# Nanobody substitutions at the surface of a RelE/ParE family toxin

The target is a RelE/ParE family toxin from a type II toxin-antitoxin system of an unclassified Sphingomonas.

Target sequence: MRLLWETKARNELRAILDYIGDRNVSAAARMEDAIFGTVEMVLRNPFMYRPGRVRGTREAVAHPNYVIVYKADDDTVTILAVLHARQRYP

Starting nanobody sequence: EVQLVESGGGLVQAGGSLRLSCVASGIPLGSLKPAWYRQPPGNERDWVATIGSGSRYYADSVKGRFTVSRDNAKNTLYLQMNSLEPEDTATYYCWDFKLNIWGQGTLVTVSS

The predicted pose of the binder on its target:
């Protein structure tokens, strides 16, 4: 299973982890592990998670405050966004 | 200038082992979020392993056989590859999530 990150999603995750890390390095490390752990679970079962707000996408809740938006096909998972759980999207 | 340089690839028979290295220069490895990818011949790059702060994450195809680790004192990320199979034949790349930079890759060939 191939894993791709759109530039937007990578930038969003980087910004989230930098924000948390500036205040609490241990909390940023735990959030990082939660997000990447959820990505691993998506790779193992990409169709287990709920449909996203945009057609063809799905959402995985990585943490009560953060949601991963992705798409998947037969051989690829593409991470489209990493958003705060109350953040509006598209 | 920040660079990632992979080494340790080569020819090995099925069932064998190799350890790959990725040396970071220009920045401490501890400030990066590195991962291993591989590109099989004629295919796109596939994720292999990511090292987190307290956890390590692996593609299903390598779980139990490959181990990612790092040595911050040597500024080096490692991939220990055991029980190699012909399907593991690929160019292996070190990648950093934060800077979105790639190494040049190291070729691993597993013969049957």
């Amino acid at each position: 299973m191939r894993l791709l990150w759109e530039t937007k999603a990578r930038n969003e995750l980087r910004a989230i982890l930098d924000y948390i890390g500036d205040r609490n390095v241990s909390a940023a490390a735990r959030m990082e592990d939660a997000i990447f752990g959820t990505v691993e679970m998506v790779l193992r079962n990409p169709f287990m998670y709920r449909p996203g707000r945009v057609r063809g996408t799905r959402e995985a809740v990585a943490h009560p405050n953060y949601v991963i938006v992705y798409k998947a096909d037969d051989d690829t998972v593409t991470i489209l966004a990493v958003l705060h759980a109350r953040q509006r999207y598209p | 200038e920040v660079q990632l340089v992979e080494s340790g690839g080569g020819l090995v028979q099925a069932g064998g082992s190799l350890r790959l290295s990725c040396v970071a220069s220009g920045i401490p490895l501890g400030s990066l979020k590195p991962a291993w990818y591989r590109q099989p011949p004629g295919n796109e790059r596939d994720w292999v392993a990511t090292i987190g702060s307290g956890s390590r994450y692996y593609a299903d195809s390598v779980k139990g056989r490959f181990t990612v680790s790092r040595d911050n004192a040597k500024n080096t990320l490692y991939l220990q590859m055991n029980s190699l199979e012909p399907e593991d034949t690929a160019t292996y790349y070190c990648w950093d999530f934060k800077l979105n930079i790639w190494g040049q890759g190291t070729l691993v060939t597993v013969s049957s």

The site comprises the target's N-terminal strand (Met1 to Trp5) and helical surfaces spanning Arg10 to Leu17 and Ala29 to Arg44. Residues are numbered sequentially along each chain, without an antibody numbering scheme. All structures and outcomes here are computed, and none is measured. Each variant is built from and compared with the working design, the best so far. Every substitution is in the binder.

## The CDR loops and the helical face

The starting nanobody has no reliable pose, so its contacts cannot be assigned. The first variant changes lysine 33 to tryptophan in CDR1 and lysine 98 to leucine in CDR3. Here the pair lowers predicted binding. The pose remains uncertain, leaving no contacts to explain the decline.

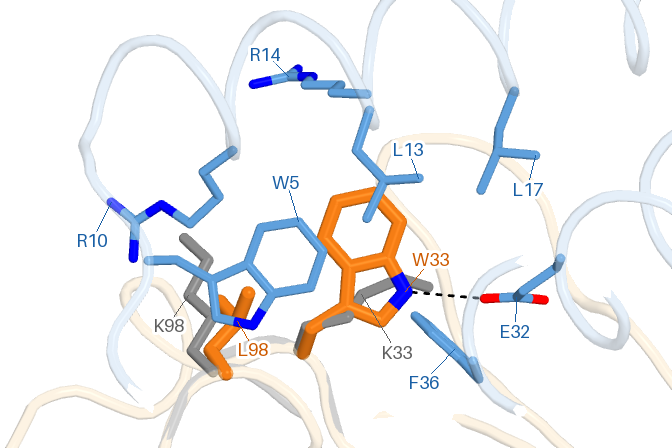
Lysine 33 to tryptophan and lysine 98 to leucine near target Arg14, Leu17, Glu32 and Phe36, with the old binder laid onto the new pose (old side chains gray, new orange, target blue). Only one of the repeated predictions is pictured each time, with dashes for its possible hydrogen bonds; the text counts only contacts that most of the models share.

Again from the starting sequence, serine 53 to alanine in CDR2 is paired with lysine 98 to tryptophan. Carrying both, the binder is predicted to bind far better, and it becomes the working design. A defined pose emerges: Ala53 rests on target Ala29 and makes backbone hydrogen bonds to Glu32 and Asp33, while Trp98 lies against target Arg14 and Leu17. An indole plausibly suits this arginine and leucine better than a positive lysine, although neither substitution is tested alone.

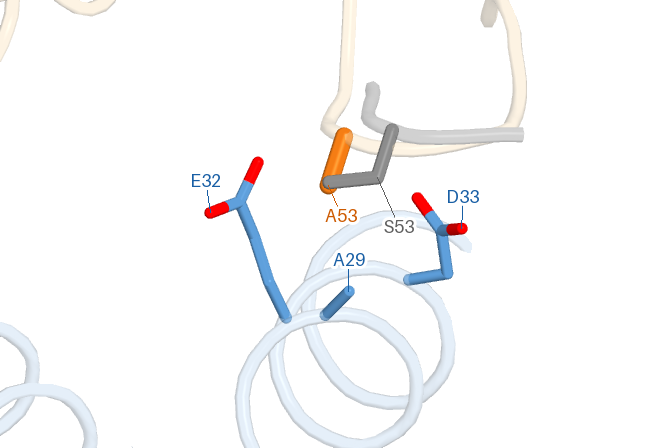
Serine 53 to alanine, with target Ala29, Glu32 and Asp33.

## CDR2 and the helix bearing Asp33

The next variant changes glycine 54 to leucine, serine 55 to arginine and tyrosine 57 to phenylalanine. The first two positions make backbone hydrogen bonds to target Asp33. The tyrosine also hydrogen-bonds to Asp33 and packs along Asp33, Phe36, Gly37 and Glu40. Given these substitutions, the binder will likely bind much better, and all three are carried forward. Leu54 adds packing on target Ala29, Arg30 and Asp33, and Arg55 on Asp33, with both backbone bonds intact. Phe57 keeps the ring's packing without its hydrogen bonds. Broader coverage of the helix may explain the shared gain.

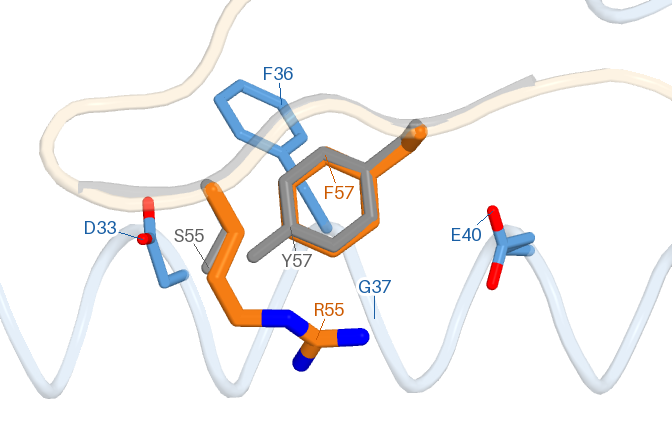
Tyrosine 57 to phenylalanine and serine 55 to arginine, with target Asp33, Phe36, Gly37 and Glu40.

Leucine 54 to proline and phenylalanine 57 to threonine alter those same helix contacts. They come with phenylalanine 97 to tyrosine in CDR3, where the ring touches target Trp5, Arg10, Leu13 and Phe36. The model expects greatly diminished binding, and no reliable pose remains. Proline's missing amide hydrogen, the lost ring at 57 or a hydroxyl in nonpolar surroundings could each contribute.

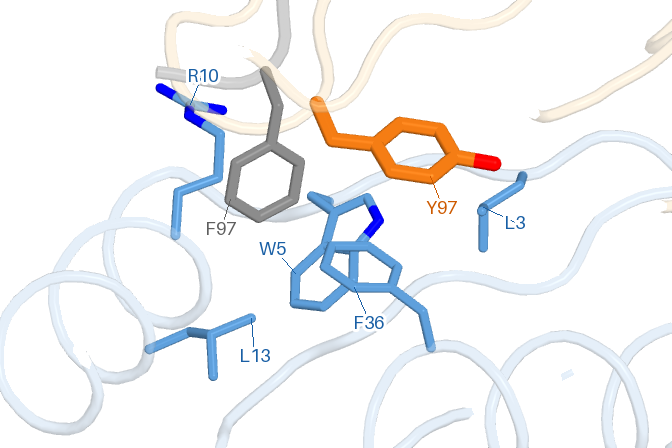
Phenylalanine 97 to tyrosine, with target Leu3, Trp5, Arg10, Leu13 and Phe36.

Another variant combines leucine 54 to valine and phenylalanine 57 to histidine with tyrosine 58 to proline, at a position whose backbone hydrogen-bonds to target Glu40. This set is predicted to reduce affinity sharply. Val54 keeps its backbone bond but loses the leucine's packing, and Pro58 only grazes Glu40. His57 gains hydrogen bonds to target Asp33 and Glu40 but leaves Gly37. The new polar contacts apparently cannot offset these losses.

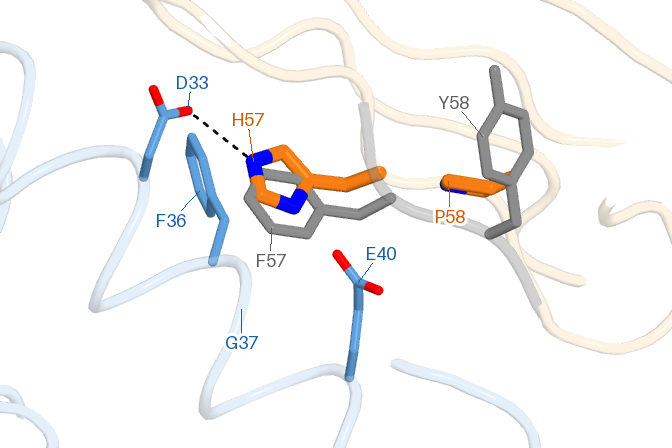
Phenylalanine 57 to histidine and tyrosine 58 to proline, with target Asp33, Phe36, Gly37 and Glu40.

Threonine 50 to tyrosine enlarges a residue that packs against target Phe36. This variant is a weaker predicted binder than the working design. Tyr50 retains that contact and hydrogen-bonds to target Glu32, but the binder's framework loses contacts: Asp46 and Trp47 with target Met1, and Trp47 with Glu40. The larger ring may shift the binder away from the target's N-terminus.

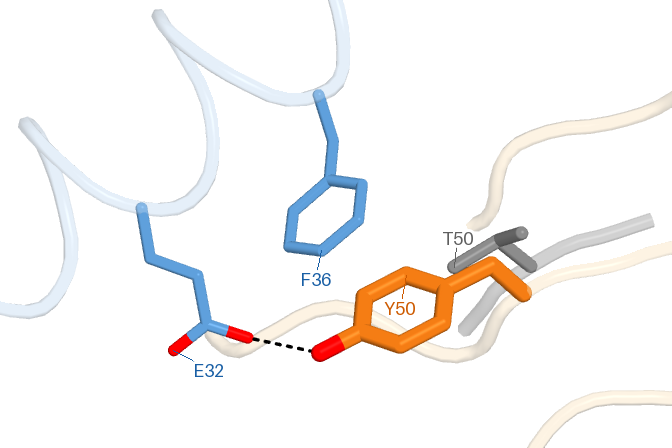
Threonine 50 to tyrosine, with target Glu32 and Phe36.

Tyrosine 58 to arginine revisits the position bonded to target Glu40. Here the substitution keeps predicted binding about steady, and it is not retained. The backbone bond persists without a new salt bridge, while binder Thr50 loses contact with target Phe36.

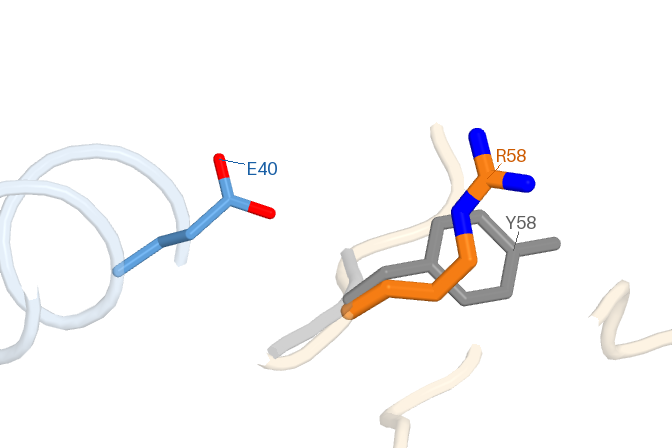
Tyrosine 58 to arginine, with target Glu40.

Tyrosine 58 to asparagine places a smaller, neutral residue at the same Glu40 contact. Carrying it, the binder is predicted to bind like the working design, which keeps its tyrosine. Again the backbone bond survives and the Thr50 contact lapses. Position 58 seems to contribute mainly through its backbone, which would also fit the bond's loss with proline.

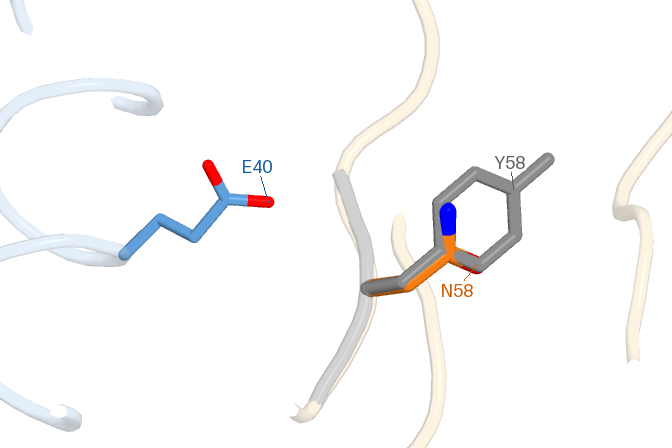
Tyrosine 58 to asparagine, with target Glu40.

## CDR3 and the surface around Trp5

Phenylalanine 57 to leucine, phenylalanine 97 to tryptophan and tryptophan 98 to arginine together alter the rings that meet the target's Asp33 helix, its Trp5 patch and its Arg14 and Leu17, respectively. With these substitutions, the binder will likely bind far worse. The pose becomes uncertain. Crowding at 97 or repulsion between binder Arg98 and target Arg14 is plausible, but the causes cannot be separated.

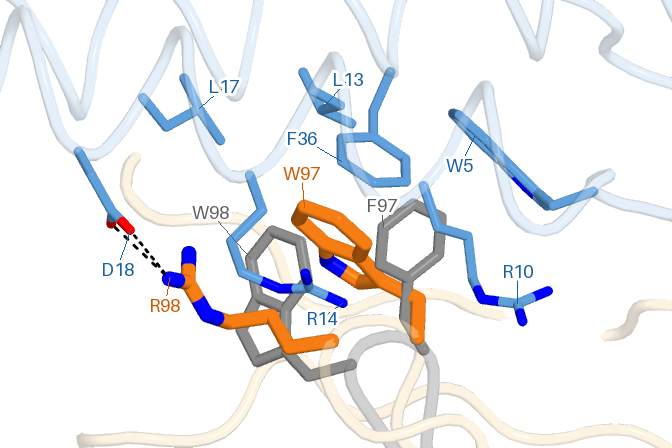
Phenylalanine 97 to tryptophan and tryptophan 98 to arginine, with target Trp5, Arg10, Leu13, Arg14, Leu17 and Phe36.

Tryptophan 95 to glutamate replaces a ring lying against target Arg10, and tryptophan 98 to phenylalanine shrinks the one against Arg14 and Leu17. Given this pair, the model expects diminished binding. Glu95 forms a salt bridge with Arg10. Phe98 touches Leu13 and Arg14, with a backbone bond to the latter, but no longer reaches Leu17. Binder Tyr37 also loses its hydrogen bond to target Leu3, and binder Asp46 and Trp47 release Met1. The salt bridge seems insufficient to repay these losses.

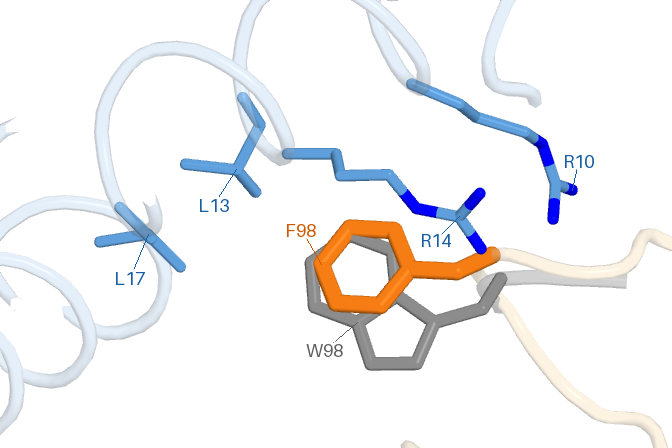
Tryptophan 98 to phenylalanine, with target Arg10, Leu13, Arg14 and Leu17.

Phenylalanine 97 to leucine is tested alone, at the position contacting target Trp5, Arg10, Leu13 and Phe36. It is predicted to enhance affinity and joins the working design. Leu97 gives up Leu13 but keeps the other contacts, including a backbone bond to Arg10, and binder Trp95 now packs against target Trp5. A smaller hydrophobic side chain may let the loop settle more favorably.

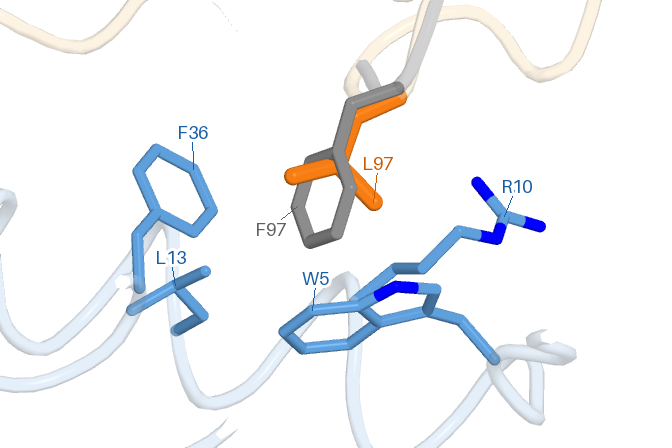
Phenylalanine 97 to leucine, with target Trp5, Arg10, Leu13 and Phe36.

## CDR1 and the edge near Arg10 and Arg14

Serine 31 to aspartate, proline 34 to leucine and leucine 99 to arginine involve marginal contacts. The serine grazes target Arg14, the leucine grazes Arg10, and the proline has no consistent partner. This variant is a much weaker predicted binder, with no dependable pose. The old contacts do not explain so large a loss, though the proline may support the shape of CDR1.

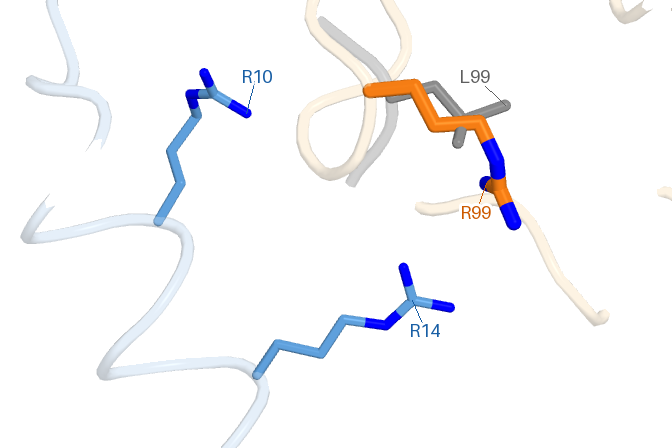
Leucine 99 to arginine near target Arg10 and Arg14, with the variant laid onto the earlier design's pose.

Leucine 99 to arginine is next paired with asparagine 100 to aspartate, at a position that packs on target Arg10. Here predicted binding stays about level, and neither is kept. Asp100 adds a salt bridge to Arg10, while Arg99 comes close to the like-charged target Arg14. The effects may cancel, or both may be small.

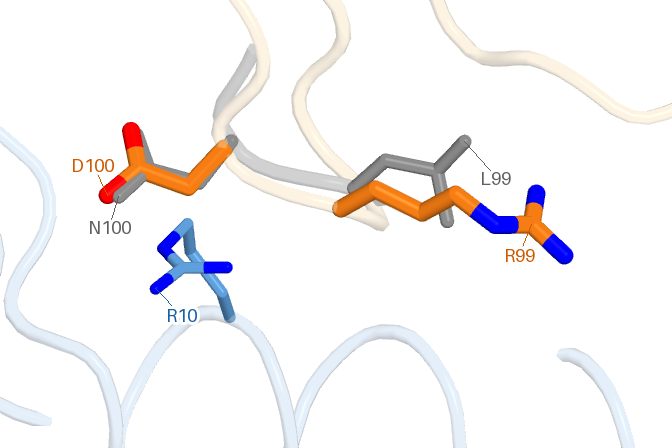
Asparagine 100 to aspartate and leucine 99 to arginine, with target Arg10.

The following variant combines phenylalanine 57 to leucine, tryptophan 95 to proline and asparagine 100 to arginine, replacing residues on the target's Asp33 helix, Trp5 and Arg10, respectively. Carrying these, the binder is expected to bind far worse. No reliable pose is found. Removing two packing rings and putting a positive charge near Arg10 could all play a part.

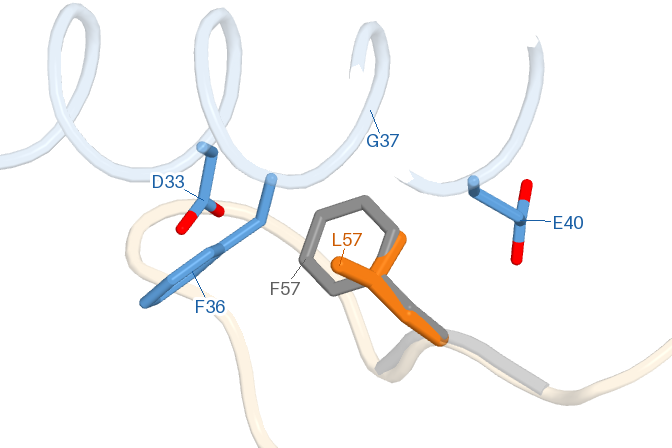
Phenylalanine 57 to leucine near target Asp33, Phe36, Gly37 and Glu40, with the variant laid onto the earlier design's pose.

Glycine 30 to serine changes a CDR1 residue with no persistent target contact. With it, the binder will likely bind much as before, and the glycine stays. Ser30 also finds no partner, consistent with a position outside the interface.

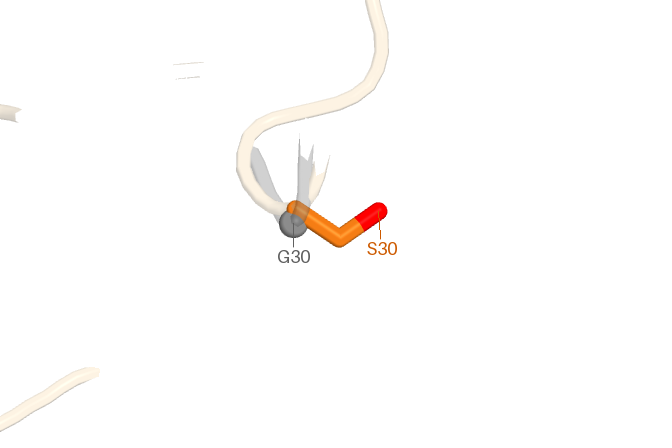
Glycine 30 to serine, with no target residue near enough to be drawn.

Serine 31 to aspartate, at the fringe of target Arg14, is combined with asparagine 100 to aspartate, against target Arg10. The model expects essentially unaltered binding, so the working design stands. Asp31 still only grazes Arg14, and Asp100 again forms its salt bridge without evident benefit. Since Asp31 and Arg99 are each tolerated alongside Asp100, suspicion for the earlier loss falls on proline 34 to leucine, though it is never isolated.

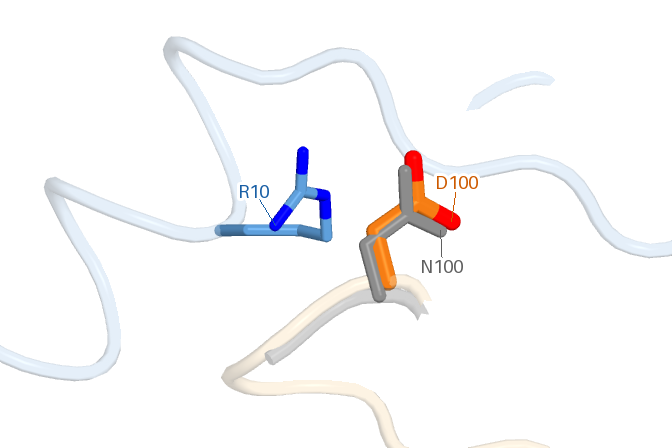
Asparagine 100 to aspartate, with target Arg10.

## The assembled interface

The best design carries Ala53, Leu54, Arg55, Phe57, Leu97 and Trp98. It has a confidently modelled interface and is predicted to bind far better than the starting nanobody.

Final nanobody sequence: EVQLVESGGGLVQAGGSLRLSCVASGIPLGSLKPAWYRQPPGNERDWVATIGALRRFYADSVKGRFTVSRDNAKNTLYLQMNSLEPEDTATYYCWDLWLNIWGQGTLVTVSS

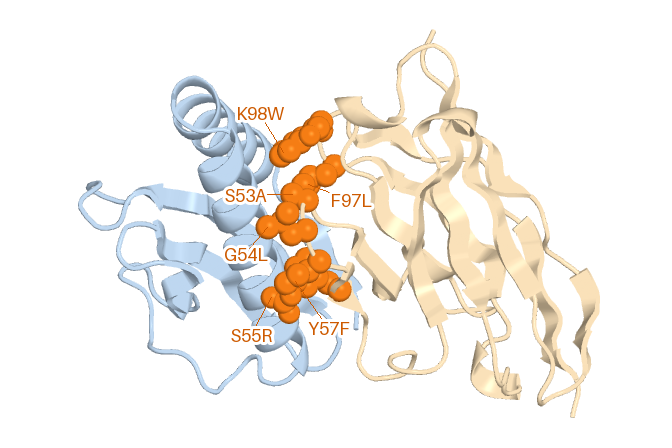
The whole final complex, with the target pale blue, the binder pale orange and side chains that differ from the start as orange spheres.

The predictions favor close packing along the target's Asp33 helix: a small residue at binder position 53, leucine at 54, arginine at 55 and phenylalanine at 57, although the evidence for each comes from combined substitutions. Backbone hydrogen bonds to target Asp33 and Glu40 accompany this packing, and position 58 accepts varied side chains that preserve its bond. In CDR3, the predictions favor leucine over phenylalanine at 97, flanked by tryptophans at 95 and 98 that cover target Trp5, Leu13, Arg14 and Leu17.

Unchanged residues complete the modelled interface. Binder Tyr37, Asp46 and Trp47 hold the target's N-terminus, while binder Lys33, Glu44 and Asp60 form salt bridges with target Glu32, Arg2 and Arg44, respectively. The predictions argue against a bulky ring at 50, against trading packing for polar contacts and, less directly, against introducing prolines into the contact loops or removing binder Pro34. An added salt bridge to target Arg10 brings no predicted gain in the combinations tried.